Side-chain changes in a nanobody against a MIP18 family-like protein

The target is a bacterial MIP18 family-like domain-containing protein.

Target sequence: MAKKLTKKDVIDALYNVIDMEIGLDIVNLGFVYGIDIDDDNNVKVVMTLTTPGCPLVAPLQEDVANRLKEIGANDVQVELVWDPPWNPSMMSEEARKRLLGE

Starting nanobody, numbered sequentially along the chain: EVQLVESGGGLVQAGGSLRLSCAASGFTISGDSMGWYRQAPGKQRVVVASISTKGSIWYANSVKGRFTISRDNAKNTVYLQMNSLKPEDTAVYYCARIHKGLNGVNVSWGQGTQVTVSS

Predicted structure:
């Protein structure tokens, strides 16, 4: 009988998903727009990237799915969206310091 | 309830200036990143400028040097000073709240204010 996942459990796992071009995790980069978890631990992650049509999308989506299955997710869906458009103010303060020297 | 009300739009000649204001209610802007987006006729909404909780500022290249974003936390208001306006700046301008929480990044919008720059 699997433990019911919380949004915190999912966010904590997503900190391990690294955008390989940027070198930071998708949470600190502000790529995660939404998380939905149903009663059966099916998880939907709504996320964005900096540009549409990036060829590295599939490996990133697979990494999200694998990390969430490791913590007990049943099915994982990763939905890419482009509205609202991402901007640097969506990054955490830590990410801004590392990438922009702020 | 969260509300963002833009004002200060209008018709202006190329080379002119406008100052947009965004009055926020239902939340305190000091805790969130704030931004300005615009949507030109027939185009997708794009980000123009943003300002973080700590005052870090970002501008789109197309407006850098001409536009200035600022915030006044005491008045719960965000501003966009637009100088040297060009016809290509014609758009509906939206104030945006960029909230980072446990459900990820959430963006809330105002109704927008029309800016029209005549040649």
């Amino acid at each position: 009988m699997a433990k019911k996942l919380t949004k915190k459990d999912v966010i904590d796992a997503l900190y391990n998903v690294i955008d390989m071009e940027i070198g930071l995790d998708i949470v600190n980069l502000g790529f995660v727009y939404g998380i939905d978890i149903d009663d059966d631990n099916n998880v939907k992650v709504v996320m964005t990237l900096t540009t549409p049509g990036c060829p590295l999308v599939a490996p990133l989506q697979e990494d999200v799915a694998n990390r969430l299955k490791e913590i007990g997710a049943n099915d994982v869906q990763v939905e890419l969206v482009w509205d609202p458009p991402w901007n640097p103010s969506m990054m955490s303060e830590e990410a801004r310091k590392r990438l922009l020297g702020e | 309830e969260v509300q963002l009300v833009e004002s200060g739009g209008g018709l202006v000649q190329a080379g002119g200036s406008l100052r947009l204001s965004c009055a926020a209610s239902g939340f305190t802007i000091s805790g969130d990143s704030m931004g300005w987006y615009r949507q030109a006729p027939g185009k997708q909404r794009v980000v123009v400028a943003s300002i973080s909780t700590k005052g870090s500022i970002w501008y789109a290249n197309s407006v850098k040097g001409r536009f200035t974003i600022s915030r006044d936390n005491a008045k719960n208001t965000v501003y966009l000073q637009m100088n040297s306006l060009k016809p290509e700046d014609t758009a509906v301008y939206y104030c945006a709240r960029i909230h980072k929480g446990l459900n990820g990044v959430n963006v809330s919008w105002g109704q927008g204010t029309q800016v029209t720059v005549s040649s």

Every structure and every change in binding described here comes from computation, not from measurement.

The first mutant carries V105I in the nanobody's CDR3 loop, and predicted affinity falls. The original valine nestles against G30, Y33 and M90 of the target, while its backbone hydrogen-bonds to the backbone of target V32. Isoleucine is only a methylene group larger, yet the mutant cannot be placed reliably on the target, which suggests that there is little room to spare.

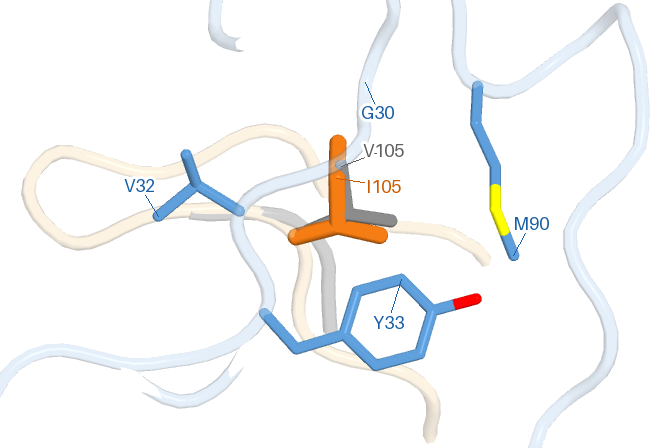
V105I beside target G30, V32, Y33 and M90, with the old side chain in gray, the new one in orange and the target residues in blue. Only one of the repeated predictions is pictured each time, with dashes for its possible hydrogen bonds; the description keeps to bonds found in a majority of the models.

Combining S52R in CDR2 with V105I is also expected to hurt. Nanobody S52 only grazes target S89 and E93. An arginine could in principle reach the glutamate, but the modelled complex is too uncertain to show such a pairing, and the effect of S52R alone is unknown.

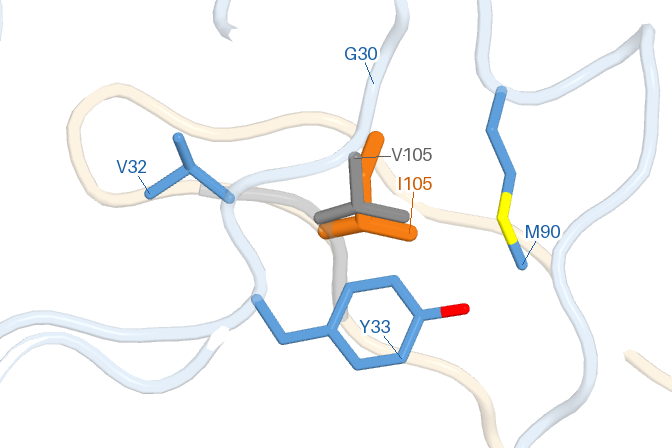
The V105I mutation of the double mutant, with target G30, V32, Y33 and M90.

With G31S in CDR1 and V105L together, predicted binding is weaker than at the start. Nanobody G31 has no lasting contact with the target, whereas V105 is closely surrounded. That makes leucine the likelier cause, although the pair does not separate the effects and gives no dependable binding geometry. The starting sequence remains the working design.

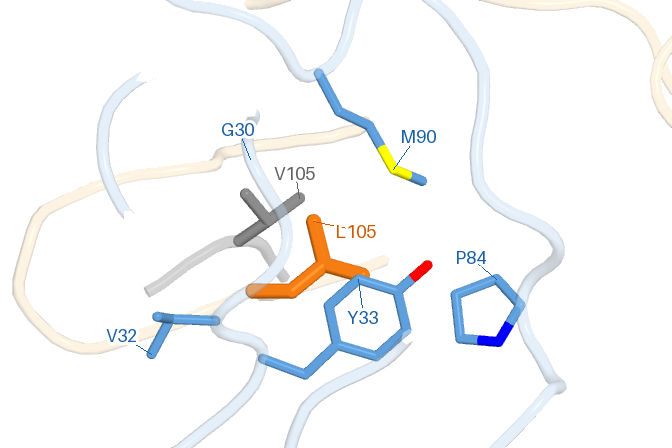
V105L laid onto the earlier design's pose, among target G30, V32, Y33, P84 and M90.

K100R, in CDR3, is predicted to boost binding greatly. The lysine hydrogen-bonds to the backbone of target S89 and M91 and leans on M90. Arginine instead bonds to the backbone of target V27 and M90 and lies against M91 and S92, while nanobody T53 gains a hydrogen bond to target E93. Since the charge is unchanged, the advantage probably comes from the flat guanidinium group, whose spread of hydrogen-bond donors can bridge separate stretches of target backbone. K100R enters the working design.

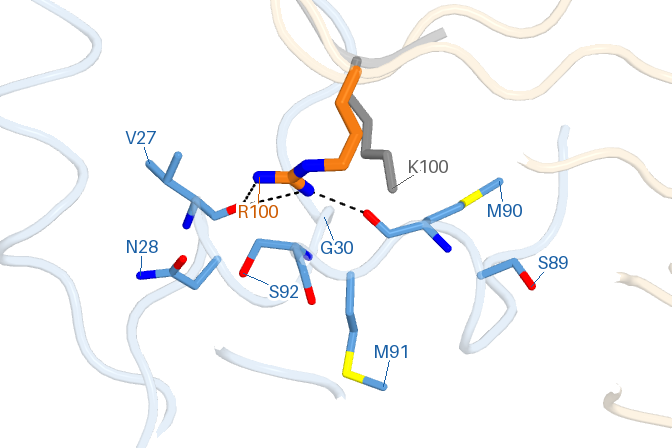
K100R with target V27, N28, G30 and the stretch from S89 to S92.

On this new background, V105Y makes predicted affinity fall sharply. No trustworthy arrangement of the complex emerges, so the tyrosine's contacts are unknown. Its ring is plausibly much too large for the space that valine occupies between target G30, Y33 and M90.

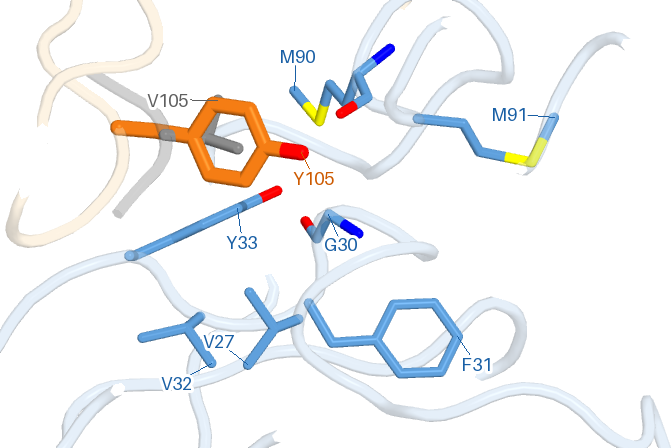
V105Y superimposed on the earlier design's pose, with target residues including G30, V32, Y33 and M90.

V105K is likewise predicted to be severely damaging. The model no longer settles on a way to dock the nanobody. Lysine would bring a long chain and a positive charge to a site lined by the target's Y33 ring and M90 side chain, where shedding water from that charge is likely to be costly.

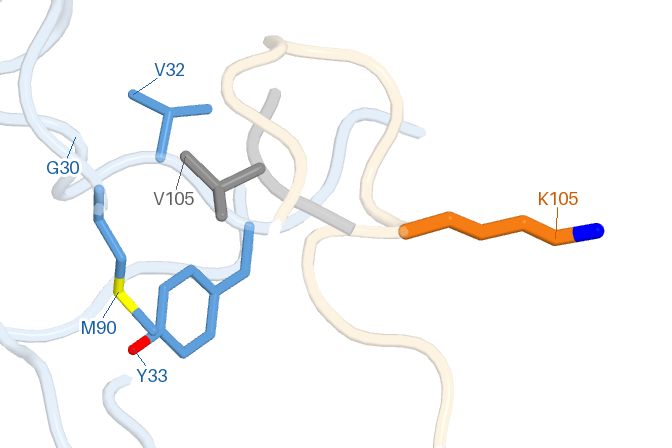
V105K near target G30, V32, Y33 and M90.

Made alone, V105L leaves predicted binding far weaker than that of the working design. Valine's close fit again gives way to an uncertain complex, this time with no second mutation to share the blame. Leucine is hydrophobic too, but it is longer and branches farther from the backbone, so the site appears to select for shape as well as for nonpolar character.

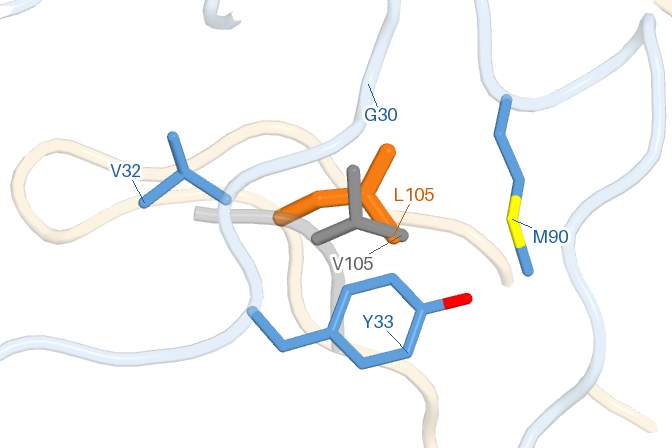
V105L alongside target G30, V32, Y33 and M90.

R100F is predicted to diminish binding. Phenylalanine rests against target M90, M91 and S92 but cannot reproduce arginine's hydrogen bonds to the V27 and M90 backbone. Elsewhere, nanobody N103 gains a backbone hydrogen bond with target G34, and nanobody K54 comes close to the similarly charged target K97. The missing arginine bonds are the simplest explanation, though repulsion may contribute.

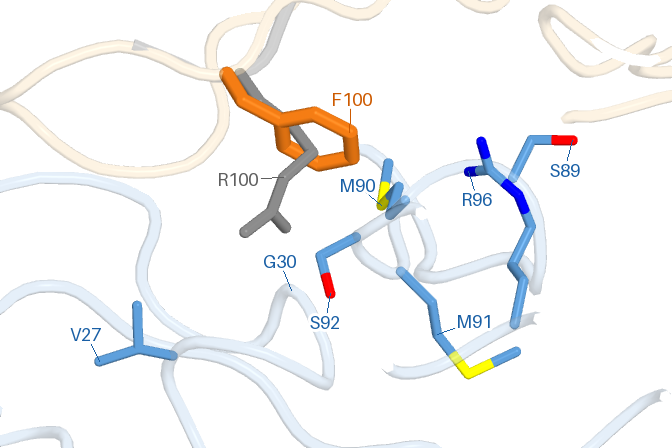
R100F with target residues including V27, M90, M91 and S92.

The CDR3 mutation N103Q is predicted to be tolerated, with essentially no change in binding. Both amides touch target K7 and hydrogen-bond to it, but glutamine lacks asparagine's bond to the backbone of target I35. That bond therefore seems to add little, and the working design keeps its asparagine.

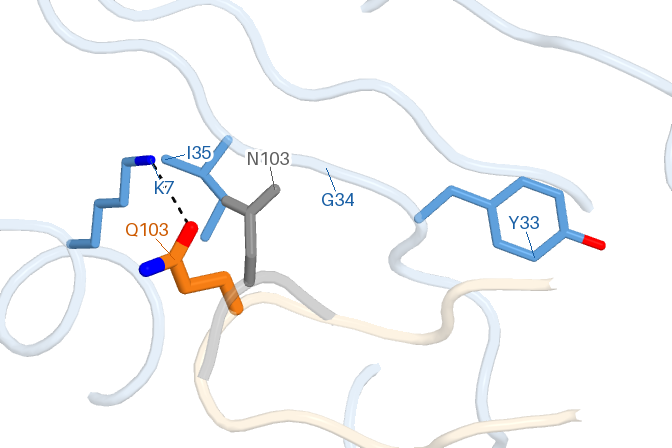
N103Q next to target K7, Y33, G34 and I35.

Predicted affinity falls steeply with V105S. The nanobody's placement becomes unreliable here too, although serine is too small for crowding to be a likely cause. It presumably lacks the nonpolar surface that valine presents to target G30, Y33 and M90, so the site seems sensitive to underfilling as well as to overfilling.

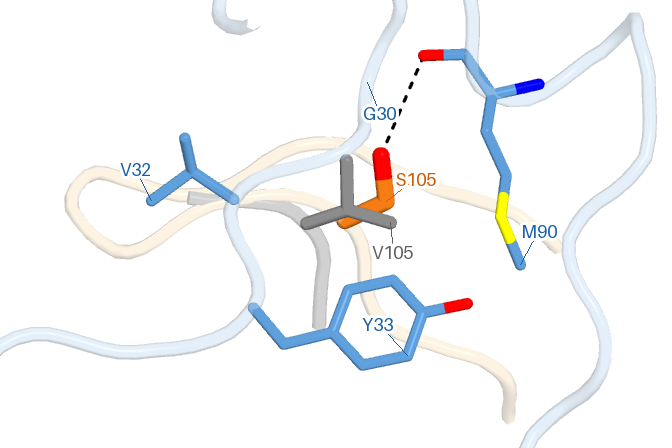
V105S among target G30, V32, Y33 and M90.

I51N, in CDR2, leaves predicted binding about where it was. Isoleucine and asparagine each make only glancing contact with target S89, which may be why so marked a change in polarity matters so little. The mutation is not carried forward.

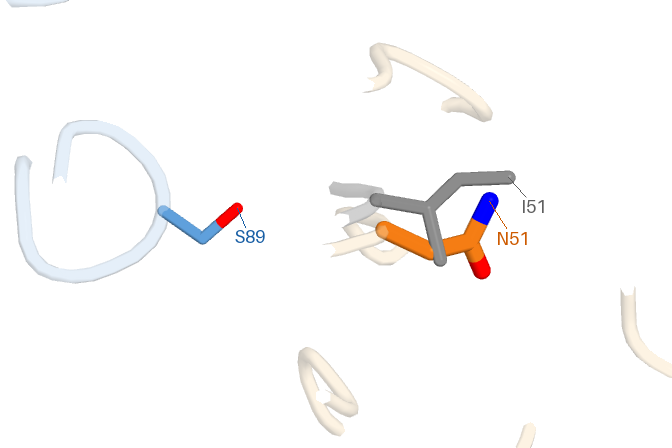
I51N and target S89.

K54S, in the same loop, is expected to help. Lysine lies against target E93, whereas serine forms a hydrogen bond with target R96, and the bond from nanobody T53 to target E93 is lost. A short, neutral hydroxyl side chain is plausibly a better neighbor for the target's arginine than another long cation. K54S joins K100R in the working design.

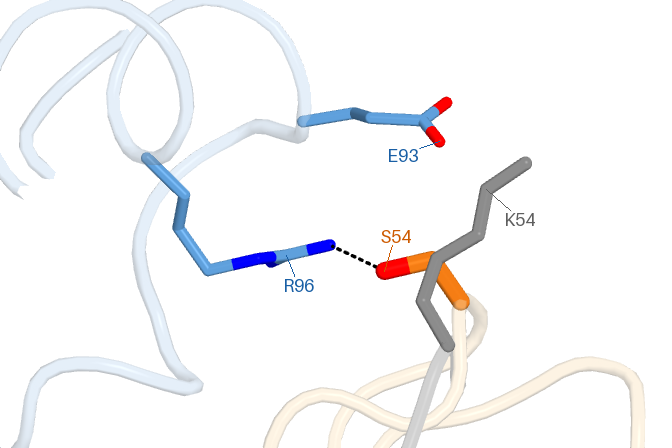
K54S with target E93 and R96.

When N103G and G104L are made together in CDR3, predicted affinity rises. Position 103 gives up its hydrogen bonds to target K7 and I35, and the new glycine merely brushes I11, V27 and V32. Position 104, which as glycine hardly reached target V32, now sets a leucine against I11, V32, G34 and I35. In CDR2, T53 gains a hydrogen bond to target R96, and nanobody S54 gains another to target E102. Covering the hydrophobic patch is a plausible source of the gain, with glycine perhaps letting the loop adjust, but neither mutation is tested alone. Both are carried forward.

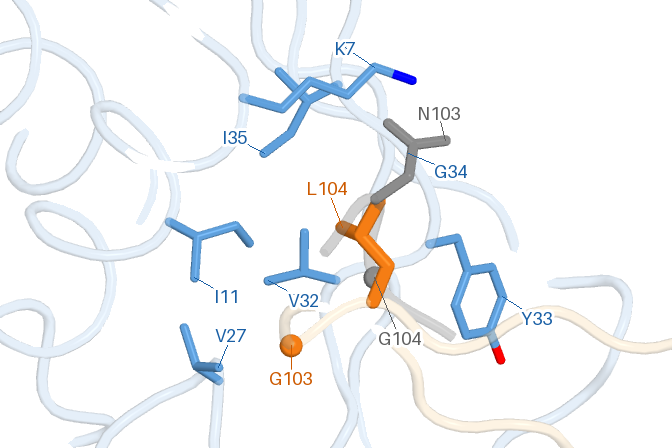
N103G and G104L with target residues including K7, I11, V32, G34 and I35.

The CDR2 pair T53S and S54Y is predicted to be damaging. Position 53 loses its hydrogen bond to target R96 and keeps no steady contact. Tyrosine at 54 leans on target E93 in place of serine's bonds to R96 and E102. Packing also slips between nanobody S33 and target S89, and between nanobody S52 and target R96. The polar network appears to come apart, though either mutation could be responsible.

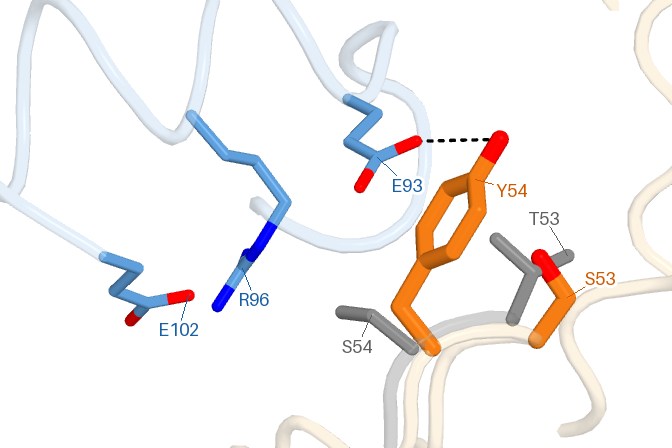
T53S and S54Y near target E93, R96 and E102.

S33H, in CDR1, is expected to hurt badly. Histidine still touches target S89 and makes a hydrogen bond to R96, but serine's bond to the S89 backbone disappears. Nanobody S50 also loses its hydrogen bonds to target N87 and S89, and nanobody S52 no longer rests on target R96. The larger ring probably props the surfaces apart, at a cost that its own new bond does not repay.

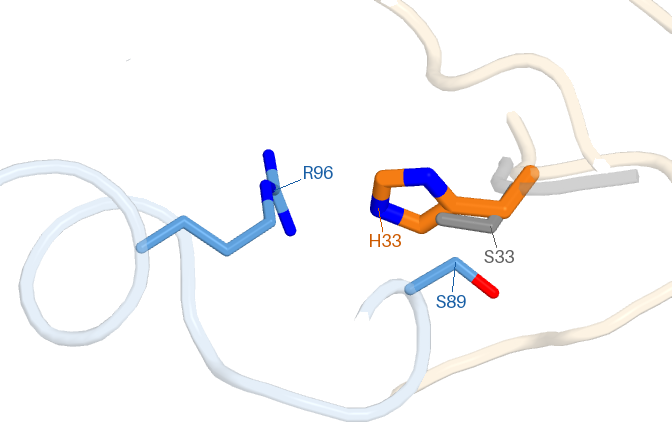
S33H beside target S89 and R96.

R100F, repeated in the working design that now includes K54S, N103G and G104L, again gives weaker predicted binding. This time the ring sits against target V27 and S92, and the hydrogen bonds to the V27 and M90 backbone are once more absent. A loss on both backgrounds supports the inference that aromatic packing cannot replace arginine's hydrogen bonding here.

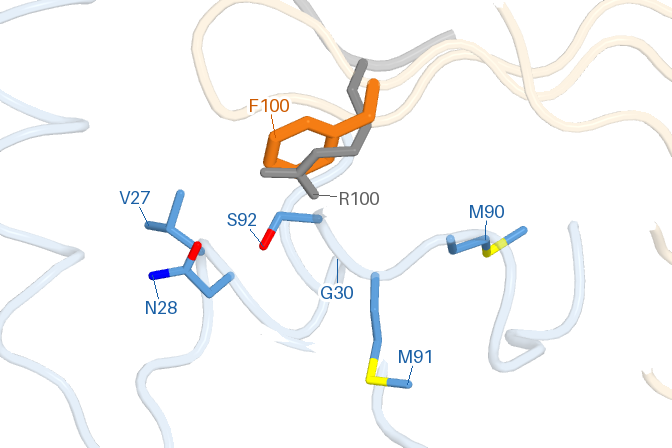
R100F among target V27, N28, G30, M90, M91 and S92.

A mutant with S56P in CDR2 and L104H in CDR3 shows a large fall in predicted affinity. Proline stays in contact with target E102 but loses serine's hydrogen bond to it, and the bonds from nanobody T53 to target R96 and from nanobody S54 to target E102 go as well. Histidine touches target V32 and Y33, abandoning leucine's contacts with I11, G34 and I35. A polar network and a hydrophobic contact are disturbed at once, so the loss cannot be assigned to either mutation. Neither is kept.

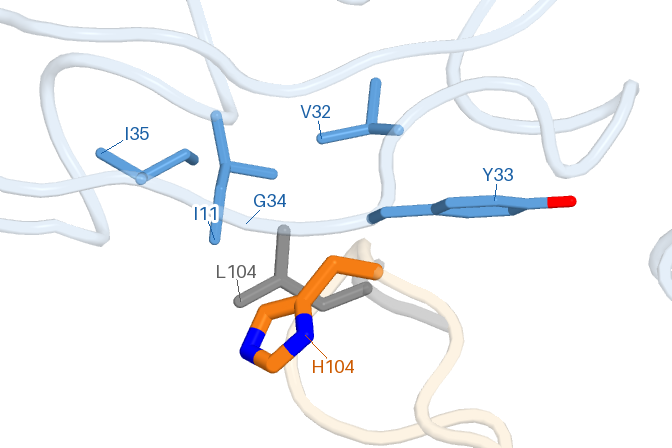
L104H with target I11, V32, Y33, G34 and I35.

The best design of the series carries K54S, K100R, N103G and G104L. Its predicted binding is far stronger than that of the starting nanobody, and its interface is modelled with confidence.

Final sequence: EVQLVESGGGLVQAGGSLRLSCAASGFTISGDSMGWYRQAPGKQRVVVASISTSGSIWYANSVKGRFTISRDNAKNTVYLQMNSLKPEDTAVYYCARIHRGLGLVNVSWGQGTQVTVSS

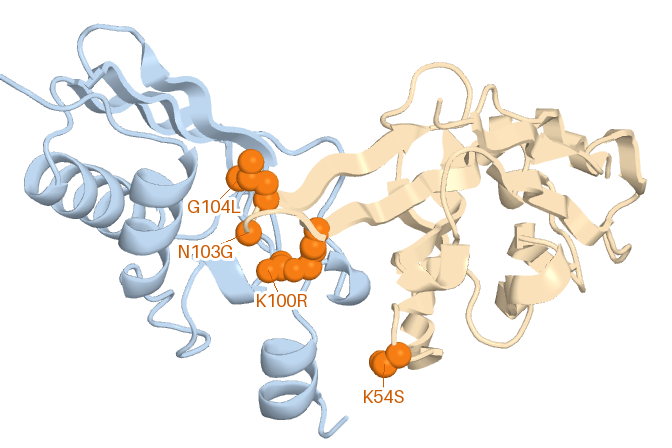
The whole final complex, with the target in pale blue, the nanobody in pale orange and the side chains that differ from the start as orange spheres.

Against this target, the predictions favor a CDR3 that combines a close hydrophobic fit with hydrogen bonds to the target backbone. Nanobody position 105 calls for valine, seated against target G30, Y33 and M90, and every alternative tried, whether larger, smaller or charged, lowers predicted affinity. At position 100, arginine bridging the backbone of target V27 and M90 is preferred to lysine or phenylalanine. Leucine at 104, tested together with glycine at 103, covers the target patch around I11, V32 and I35, and the hydrogen bonds of an amide at 103 appear dispensable.

In CDR1 and CDR2, the predictions favor small hydroxyl side chains. Nanobody S33 and S50 engage the target's N87 to S89 stretch, while T53, S54 and S56 form a network with target R96 and E102. Nanobody position 51 accepts either residue tried. The nanobody's Y37, V47, W58, I98, V107 and W109 complete the modelled interface along target P84 to M90, though their importance is untested. The changes to avoid are replacing V105, removing the hydrogen-bond donors at 100, and placing histidine at 33 or lysine at 54, along with the combinations T53S with S54Y and S56P with L104H.